# Designing a minibinder against chloramphenicol acetyltransferase

This site on a gammaproteobacterial chloramphenicol acetyltransferase mixes hydrophobic side chains, exposed backbone and charged groups. A 75-residue minibinder has to cover the greasy parts with its strands and loops without leaving polar groups stranded. All structures and binding outcomes here are computational estimates, and none has been measured.

Target sequence: MDVIDEAYIGKGDTHIKDGVWLGMRAMIMPGVTIGEGAIVAANSVVTKDVEPYTIVGGSPAKLVKHRFDKPVVEELISMKIYDWPPEKFESLRRHLCDSDLSKLTRAITDYDKGL

Starting binder: NELERLIELLKKAKSVEDLEEIAPSATLYDMFGKVIQANQAEDGEYIFQTEENILVIFEVKNGVIVEQEVYPLNQ

In silico complex, binder last:
């Protein structure tokens, strides 16, 4: 975060949840929450809250795409995947780069069963 | 006009190498934000963002692009 203008006094802090990545030179306005697992494209200006597991971009940033169907997103949030022990997260993290929902869901289930 | 031609070319790309030939100054990311080289792209989902602010979200399977969506972000 380069510089915050005093004109933002009273809007609250920016909140960036776990698993977010911000593209180069993205700007996030004060008071905005960026939800778990969201992606902000480079050169974007984010003026409103960003839903979990969405991709947004532009100036102002708008929804580009949901990363997963809503039921999968709700399941991931309820599982608190970014609170997992590091060993579990590391074992399963590559499935978050794969669009195949059955593979991700099954991998989580198999891991839990083997423990 | 030129933007429309770029979008059309990006929509027809069949491999990550095609994307890099079409827009050599673009950046390729995995879904964790890691910059990836085209020859390092394994099966999975990726984001390709051009200097013209066009976002290509696509899936690779067996070395080819099997799904892709092209989003110009300058609208």
């Amino acid at each position: 975060m380069d510089v915050i203008d005093e004109a933002y006094i009273g809007k609250g802090d920016t909140h960036i949840k776990d698993g977010v990545w911000l593209g180069m030179r993205a700007m996030i306005m004060p008071g905005v929450t960026i939800g778990e697992g969201a992606i902000v494209a480079a050169n974007s200006v984010v003026t409103k809250d960003v839903e979990p597991y969405t991709i947004v971009g532009g100036s102002p940033a708008k929804l580009v795409k949901h990363r997963f169907d809503k039921p999968v997103v709700e399941e991931l949030i309820s599982m608190k995947i970014y609170d997992w022990p590091p060993e579990k997260f590391e074992s399963l993290r590559r499935h978050l780069c794969d669009s195949d929902l059955s593979k991700l869901t099954r991998a989580i289930t198999d891991y839990d069963k083997g423990l | 006009n030129e933007l429309e031609r770029l979008i059309e070319l990006l929509k027809k790309a069949k491999s990550v190498e095609d994307l890099e030939e079409i827009a050599p100054s673009a950046t390729l990311y995995d879904m964790f934000g890691k910059v990836i080289q085209a020859n390092q792209a394994e099966d999975g989902e990726y984001i390709f963002q051009t200097e013209e602010n066009i976002l290509v979200i696509f899936e690779v399977k067996n070395g080819v692009i099997v799904e892709q969506e092209v989003y110009p972000l300058n609208q």

Replacements are always in the binder. Each variant is compared with the parent, the best design up to that point.

## 1. Y29W, D30E, E59D

Binder Y29 rests on target W21, D30 grazes target W21 and C97, and E59 hydrogen-bonds to target S99. Modeling suggests that the variant loses affinity.

W29 adds target I39 and E30 forms a salt bridge with target R93, but D59 has no stable partner. Binder M31 and E45 lose their backbone hydrogen bonds to target W21 and C97, which may outweigh the gains.

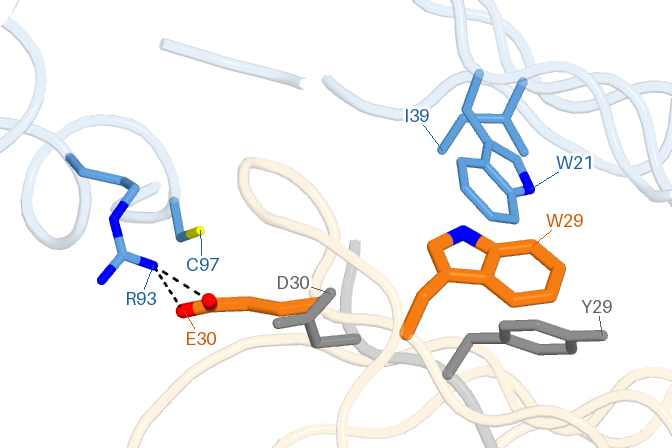
Y29W and D30E near target W21, I39, R93 and C97, with old side chains gray, new ones orange and target residues blue. Throughout, dashed lines are the polar contacts of just the one model drawn; a bond that most other predictions lack is treated as absent in the text.

## 2. I22L, M31E, K34R

Binder I22 and K34 have no lasting contacts, while M31 lies against target C97 and bonds to W21 through the backbone. With these replacements, binding is presumably reduced.

E31 trades the W21 bond for one to target R67, and R34 sits near the like charge of target R93. Binder E45 loses its backbone bond to target C97. Repulsion and the lost bonds could both contribute.

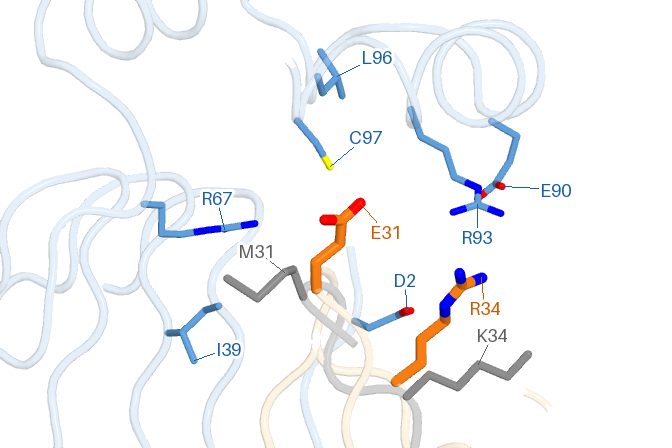
M31E and K34R near target R67, R93 and C97.

## 3. Y29L, M31R, L55F

Binder Y29 and M31 both meet target W21, and L55 covers target A41 and V64. Predicted binding is far worse than the parent's.

The binder docks differently, with L29 on target M24, R31 at target W21 and L22, and F55 on target G23, I39 and A41. The new side chains apparently suit the original arrangement poorly.

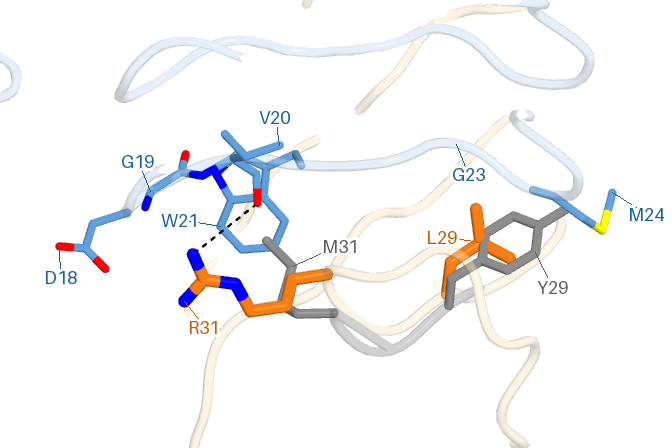
M31R and Y29L near target W21 and M24, with the old binder laid onto the new pose.

## 4. F32D, G44N, E45Q

Binder F32 contacts target R93, L96 and C97, and G44 brushes C97. Binder E45 has a salt bridge to target K65 and a backbone bond to C97. The variant is predicted to engage the target about as well as the parent does.

D32 forms a salt bridge with target R93 and N44 leans on C97, while Q45 gives up both of the glutamate's bonds. Gains may offset losses, and an aromatic ring at 32 seems dispensable.

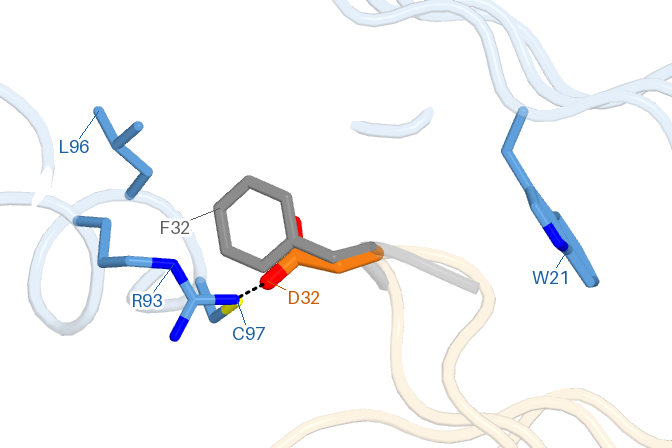
F32D beside target R93, L96 and C97.

## 5. M31V, G33K, I57F

Binder M31 meets target W21 and C97, G33 skims W21, and I57 lies on target I55 and K65. Against the parent, these replacements sharply lower predicted affinity.

No reliable complex emerges, so contacts cannot explain the result. Glycine may allow a loop shape that lysine does not, or phenylalanine may be too bulky at 57.

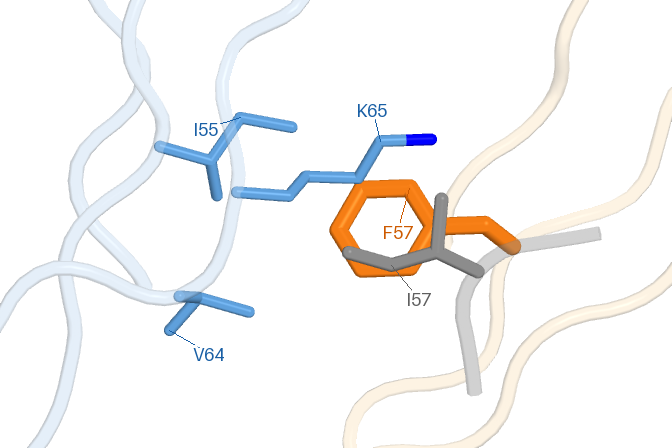
I57F beside target I55, V64 and K65.

## 6. E2S, F32M, Y71F

Binder E2 has no steady partner, F32 touches target R93, L96 and C97, and Y71 covers target V64. Computed binding comes out stronger, and this variant becomes the parent.

S2 stays off the interface, M32 rests on target C97, and F71 keeps V64. Flexible methionine may settle more easily against the target helix, and V64 has no use for a hydroxyl, but the contacts do not clearly explain the gain.

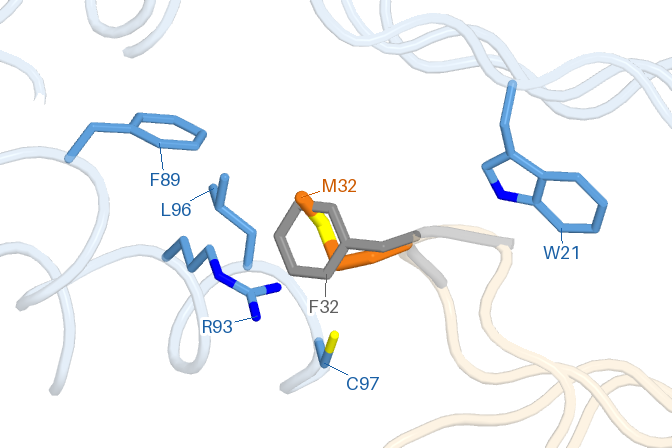
F32M beside target R93, L96 and C97.

## 7. D30A, E45N, F71M

Binder D30 lightly touches target W21 and C97, E45 bonds to target K65 and C97, and F71 sits on target V64. Modeling suggests a large loss of affinity.

The binder finds no dependable placement. Removing the aspartate or the aromatic ring could be responsible, but these effects cannot be separated from that of N45.

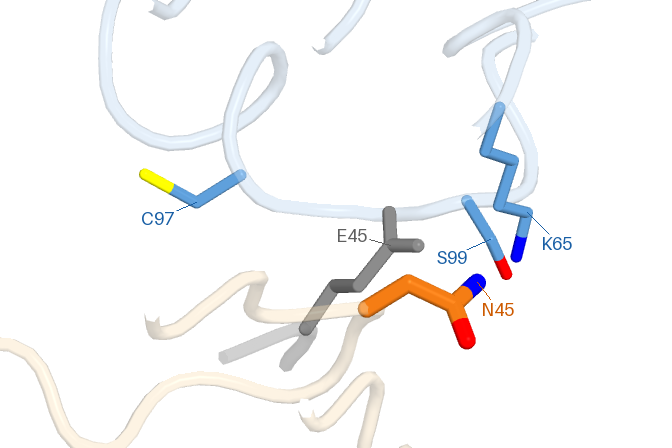
E45N near target K65, C97 and S99, with the variant laid onto the earlier design's pose.

## 8. V16A, E45N, Q68L

Binder V16 and Q68 make no regular contact, while E45 holds its salt bridge to target K65 and its backbone bond to C97. With these replacements, binding is presumably enhanced, and the variant becomes the parent.

N45 gives up the salt bridge, keeps the backbone bond, and adds hydrogen bonds to the target's C97 backbone and S99. Binder M32 shifts from target C97 toward R93. A short neutral amide plausibly suits this spot beside target D98, although A16 and L68 could help indirectly. Variant 7 also carries N45, so it guarantees nothing alone.

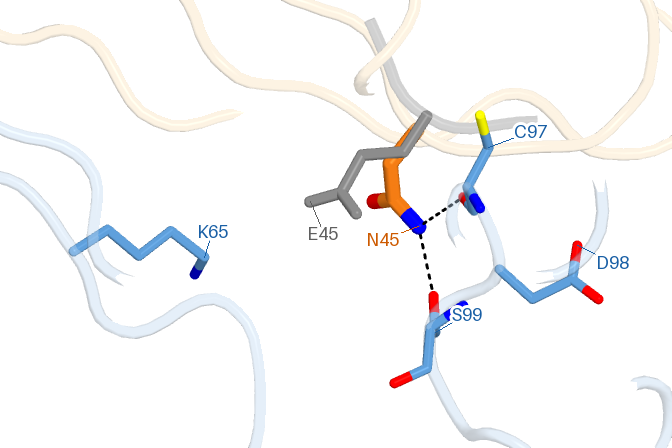
E45N among target K65, C97, D98 and S99.

## 9. N45W, I57D, E69Q

Binder N45 bonds to target C97 and S99, I57 lies on target I55 and K65, and E69 pairs with K65. Predicted binding falls far below the parent's.

W45 retains only the backbone bond. D57 takes over the K65 salt bridge from position 69 but leaves target I55, and binder L55 loses target A41 and V64. A salt bridge seems a poor exchange for this hydrophobic packing.

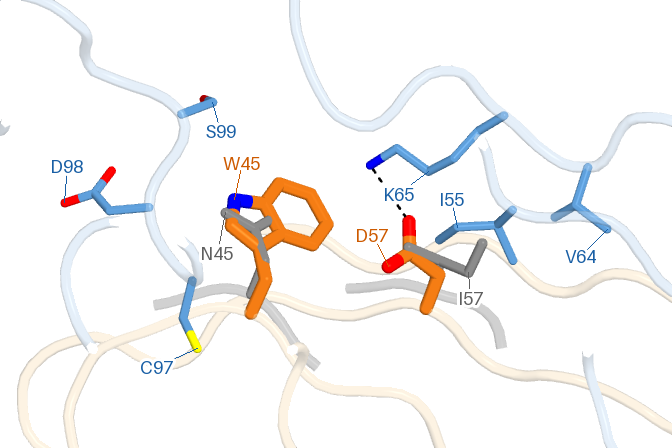
N45W and I57D near target I55, K65, C97 and S99.

## 10. G33M, I47Y, Q49P

Binder G33 grazes target W21, I47 nestles among target W21, I39 and I55, and Q49 hydrogen-bonds to the target's A42 backbone. The target is expected to be engaged far less well.

The model gives no trustworthy pose. Proline cannot donate a hydrogen bond and tends to disrupt strands, while tyrosine may overfill the space at 47.

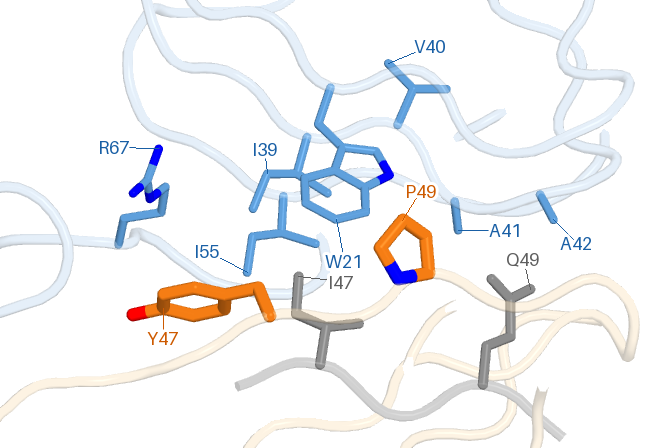
I47Y and Q49P near target W21, I39, A42 and I55.

## 11. E42R, N45R, L73S

Binder E42 brushes target R94, N45 bonds to target C97 and S99, and L73 rests on target G57. These replacements lower predicted affinity a great deal.

R42 and S73 have no stable partners. R45 keeps the C97 backbone bond and reaches the target's R67 backbone, but brings positive charge close to target K65. That repulsion and the lost leucine contact are plausible costs.

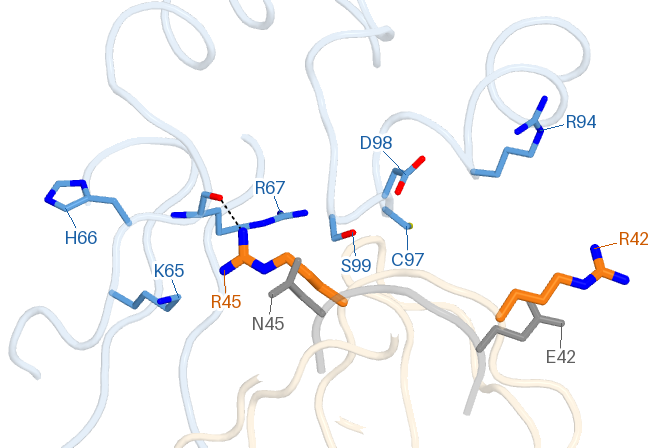
N45R and E42R near target K65, R67, R94 and C97.

## 12. M32F, N45E, E59K

Binder M32 lies on target R93 and L96, N45 bonds to target C97 and S99, and E59 also bonds to S99. Computed binding comes out weaker than the parent's.

F32 contacts target F89, L96 and C97, and E45 regains the K65 salt bridge but makes none of the asparagine's hydrogen bonds. K59 hardly reaches S99. Losing the network around C97 and S99 probably matters.

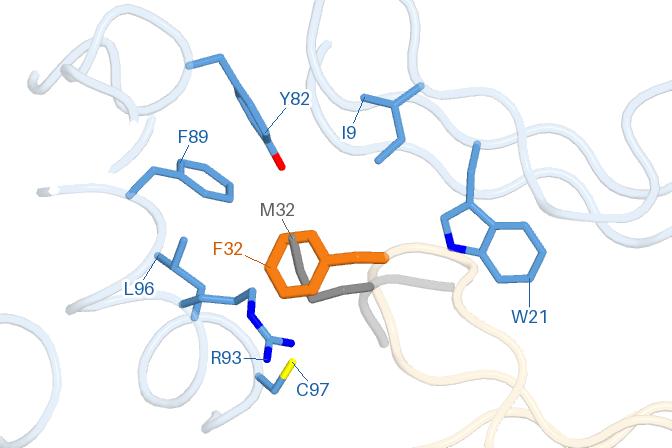
M32F beside target F89, R93, L96 and C97.

## 13. D30E, N45Q, L55V

Binder D30 rests on target C97, N45 bonds to C97 and S99, and L55 covers target A41 and V64. Modeling suggests that much of the affinity is lost.

No convincing complex forms. Each replacement alters length by only a carbon, so reach may matter, though the cause is unresolved.

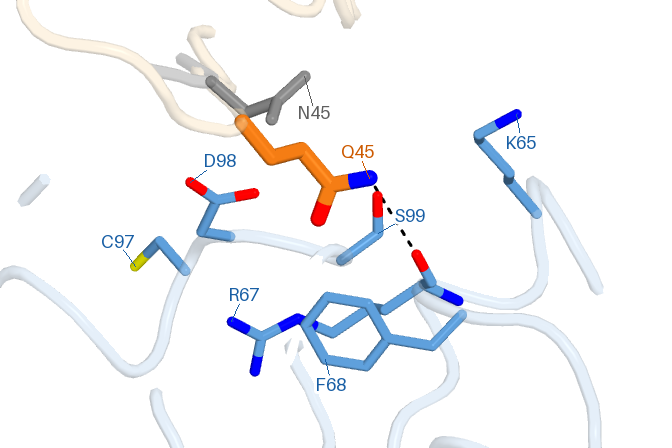
N45Q near target K65, C97 and S99.

## 14. M31E, L55A, F71I

Binder M31 bonds to target W21 and lies against R67 and C97, while L55 and F71 share target V64, with L55 also on A41. Binding is presumably much reduced.

The pose is too uncertain to read. Shrinking both side chains over V64 likely strips hydrophobic cover, and E31 puts a charge where methionine packed.

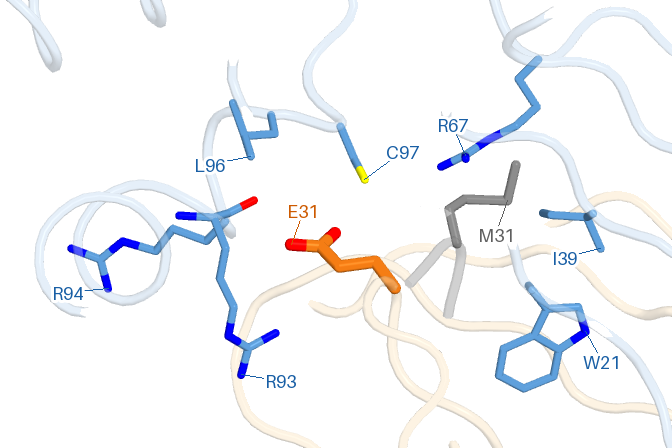
M31E near target W21, R67 and C97.

## 15. L55V, E59D, F71Y

Binder L55 touches target A41 and V64, E59 bonds to target S99, and F71 sits on V64. Predicted binding is on par with the parent's, and the parent is kept.

V55 only skims target A41, but D59 retains S99 and Y71 retains V64. Binder N45 loses its added hydrogen bonds, while M31 gains target I39 and I55, perhaps compensating. L55V and E59D are tolerable here, so neither is sure to explain the losses in variants 13 and 1.

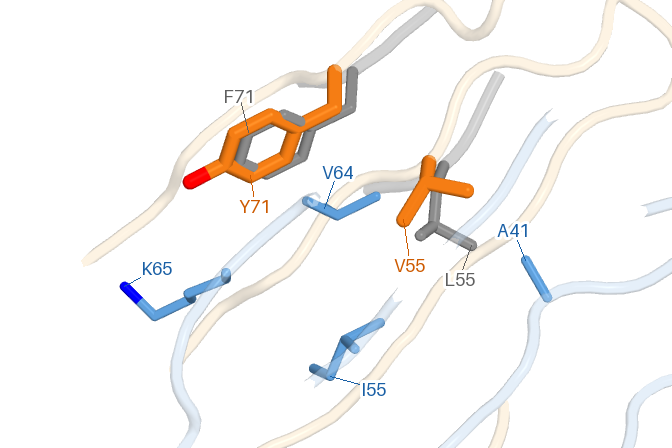
L55V and F71Y near target A41, I55 and V64.

## 16. E42M, G44A, L55Y

Binder E42 and G44 lightly touch target R94 and C97 respectively, and L55 covers target A41 and V64. The variant is predicted to engage the target far worse.

It has no credible docked position. As with F55 in variant 3, an aromatic ring may crowd this spot, though neither variant tests that alone.

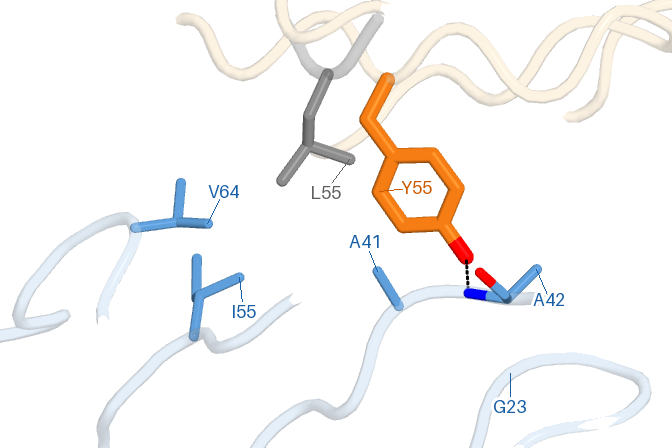
L55Y near target A41, A42, I55 and V64.

## What the target wants

The best design is variant 8, which carries E2S, V16A, F32M, E45N, Q68L and Y71F. Its interface is confidently modeled, and its predicted binding is far better than the starting binder's.

Final binder: NSLERLIELLKKAKSAEDLEEIAPSATLYDMMGKVIQANQAEDGNYIFQTEENILVIFEVKNGVIVELEVFPLNQ

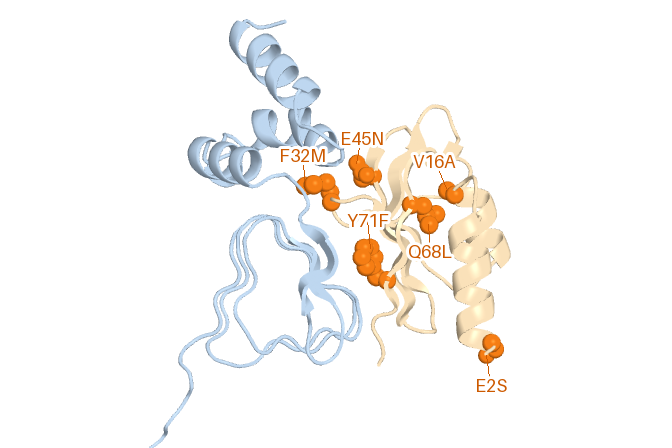
The final complex, target pale blue and binder pale orange, with side chains that differ from the start as orange spheres.

The predictions favor aliphatic side chains at binder 47, 55 and 57 over target W21, I39, A41, I55 and V64. They also favor an aromatic ring at binder 71 on target V64, with Y29 on target W21 and L73 on target G57. In the binder loop, they favor keeping M31 and G33, and methionine at 32 beside target R93 and L96.

For polar contacts, the preferred binder residues are asparagine at 45 for target C97 and S99, an acid at 59 for S99, Q49 for the target's A42 backbone, and E69 for target K65.

Since replacements come in groups, the cautions are tentative. The predictions disfavor aromatic rings at binder 47, 55 and 57, proline at 49, replacing D30, charge at 31 or 57, and positive charge next to target K65 or R93. New salt bridges do not appear to repay lost backbone bonds and hydrophobic packing.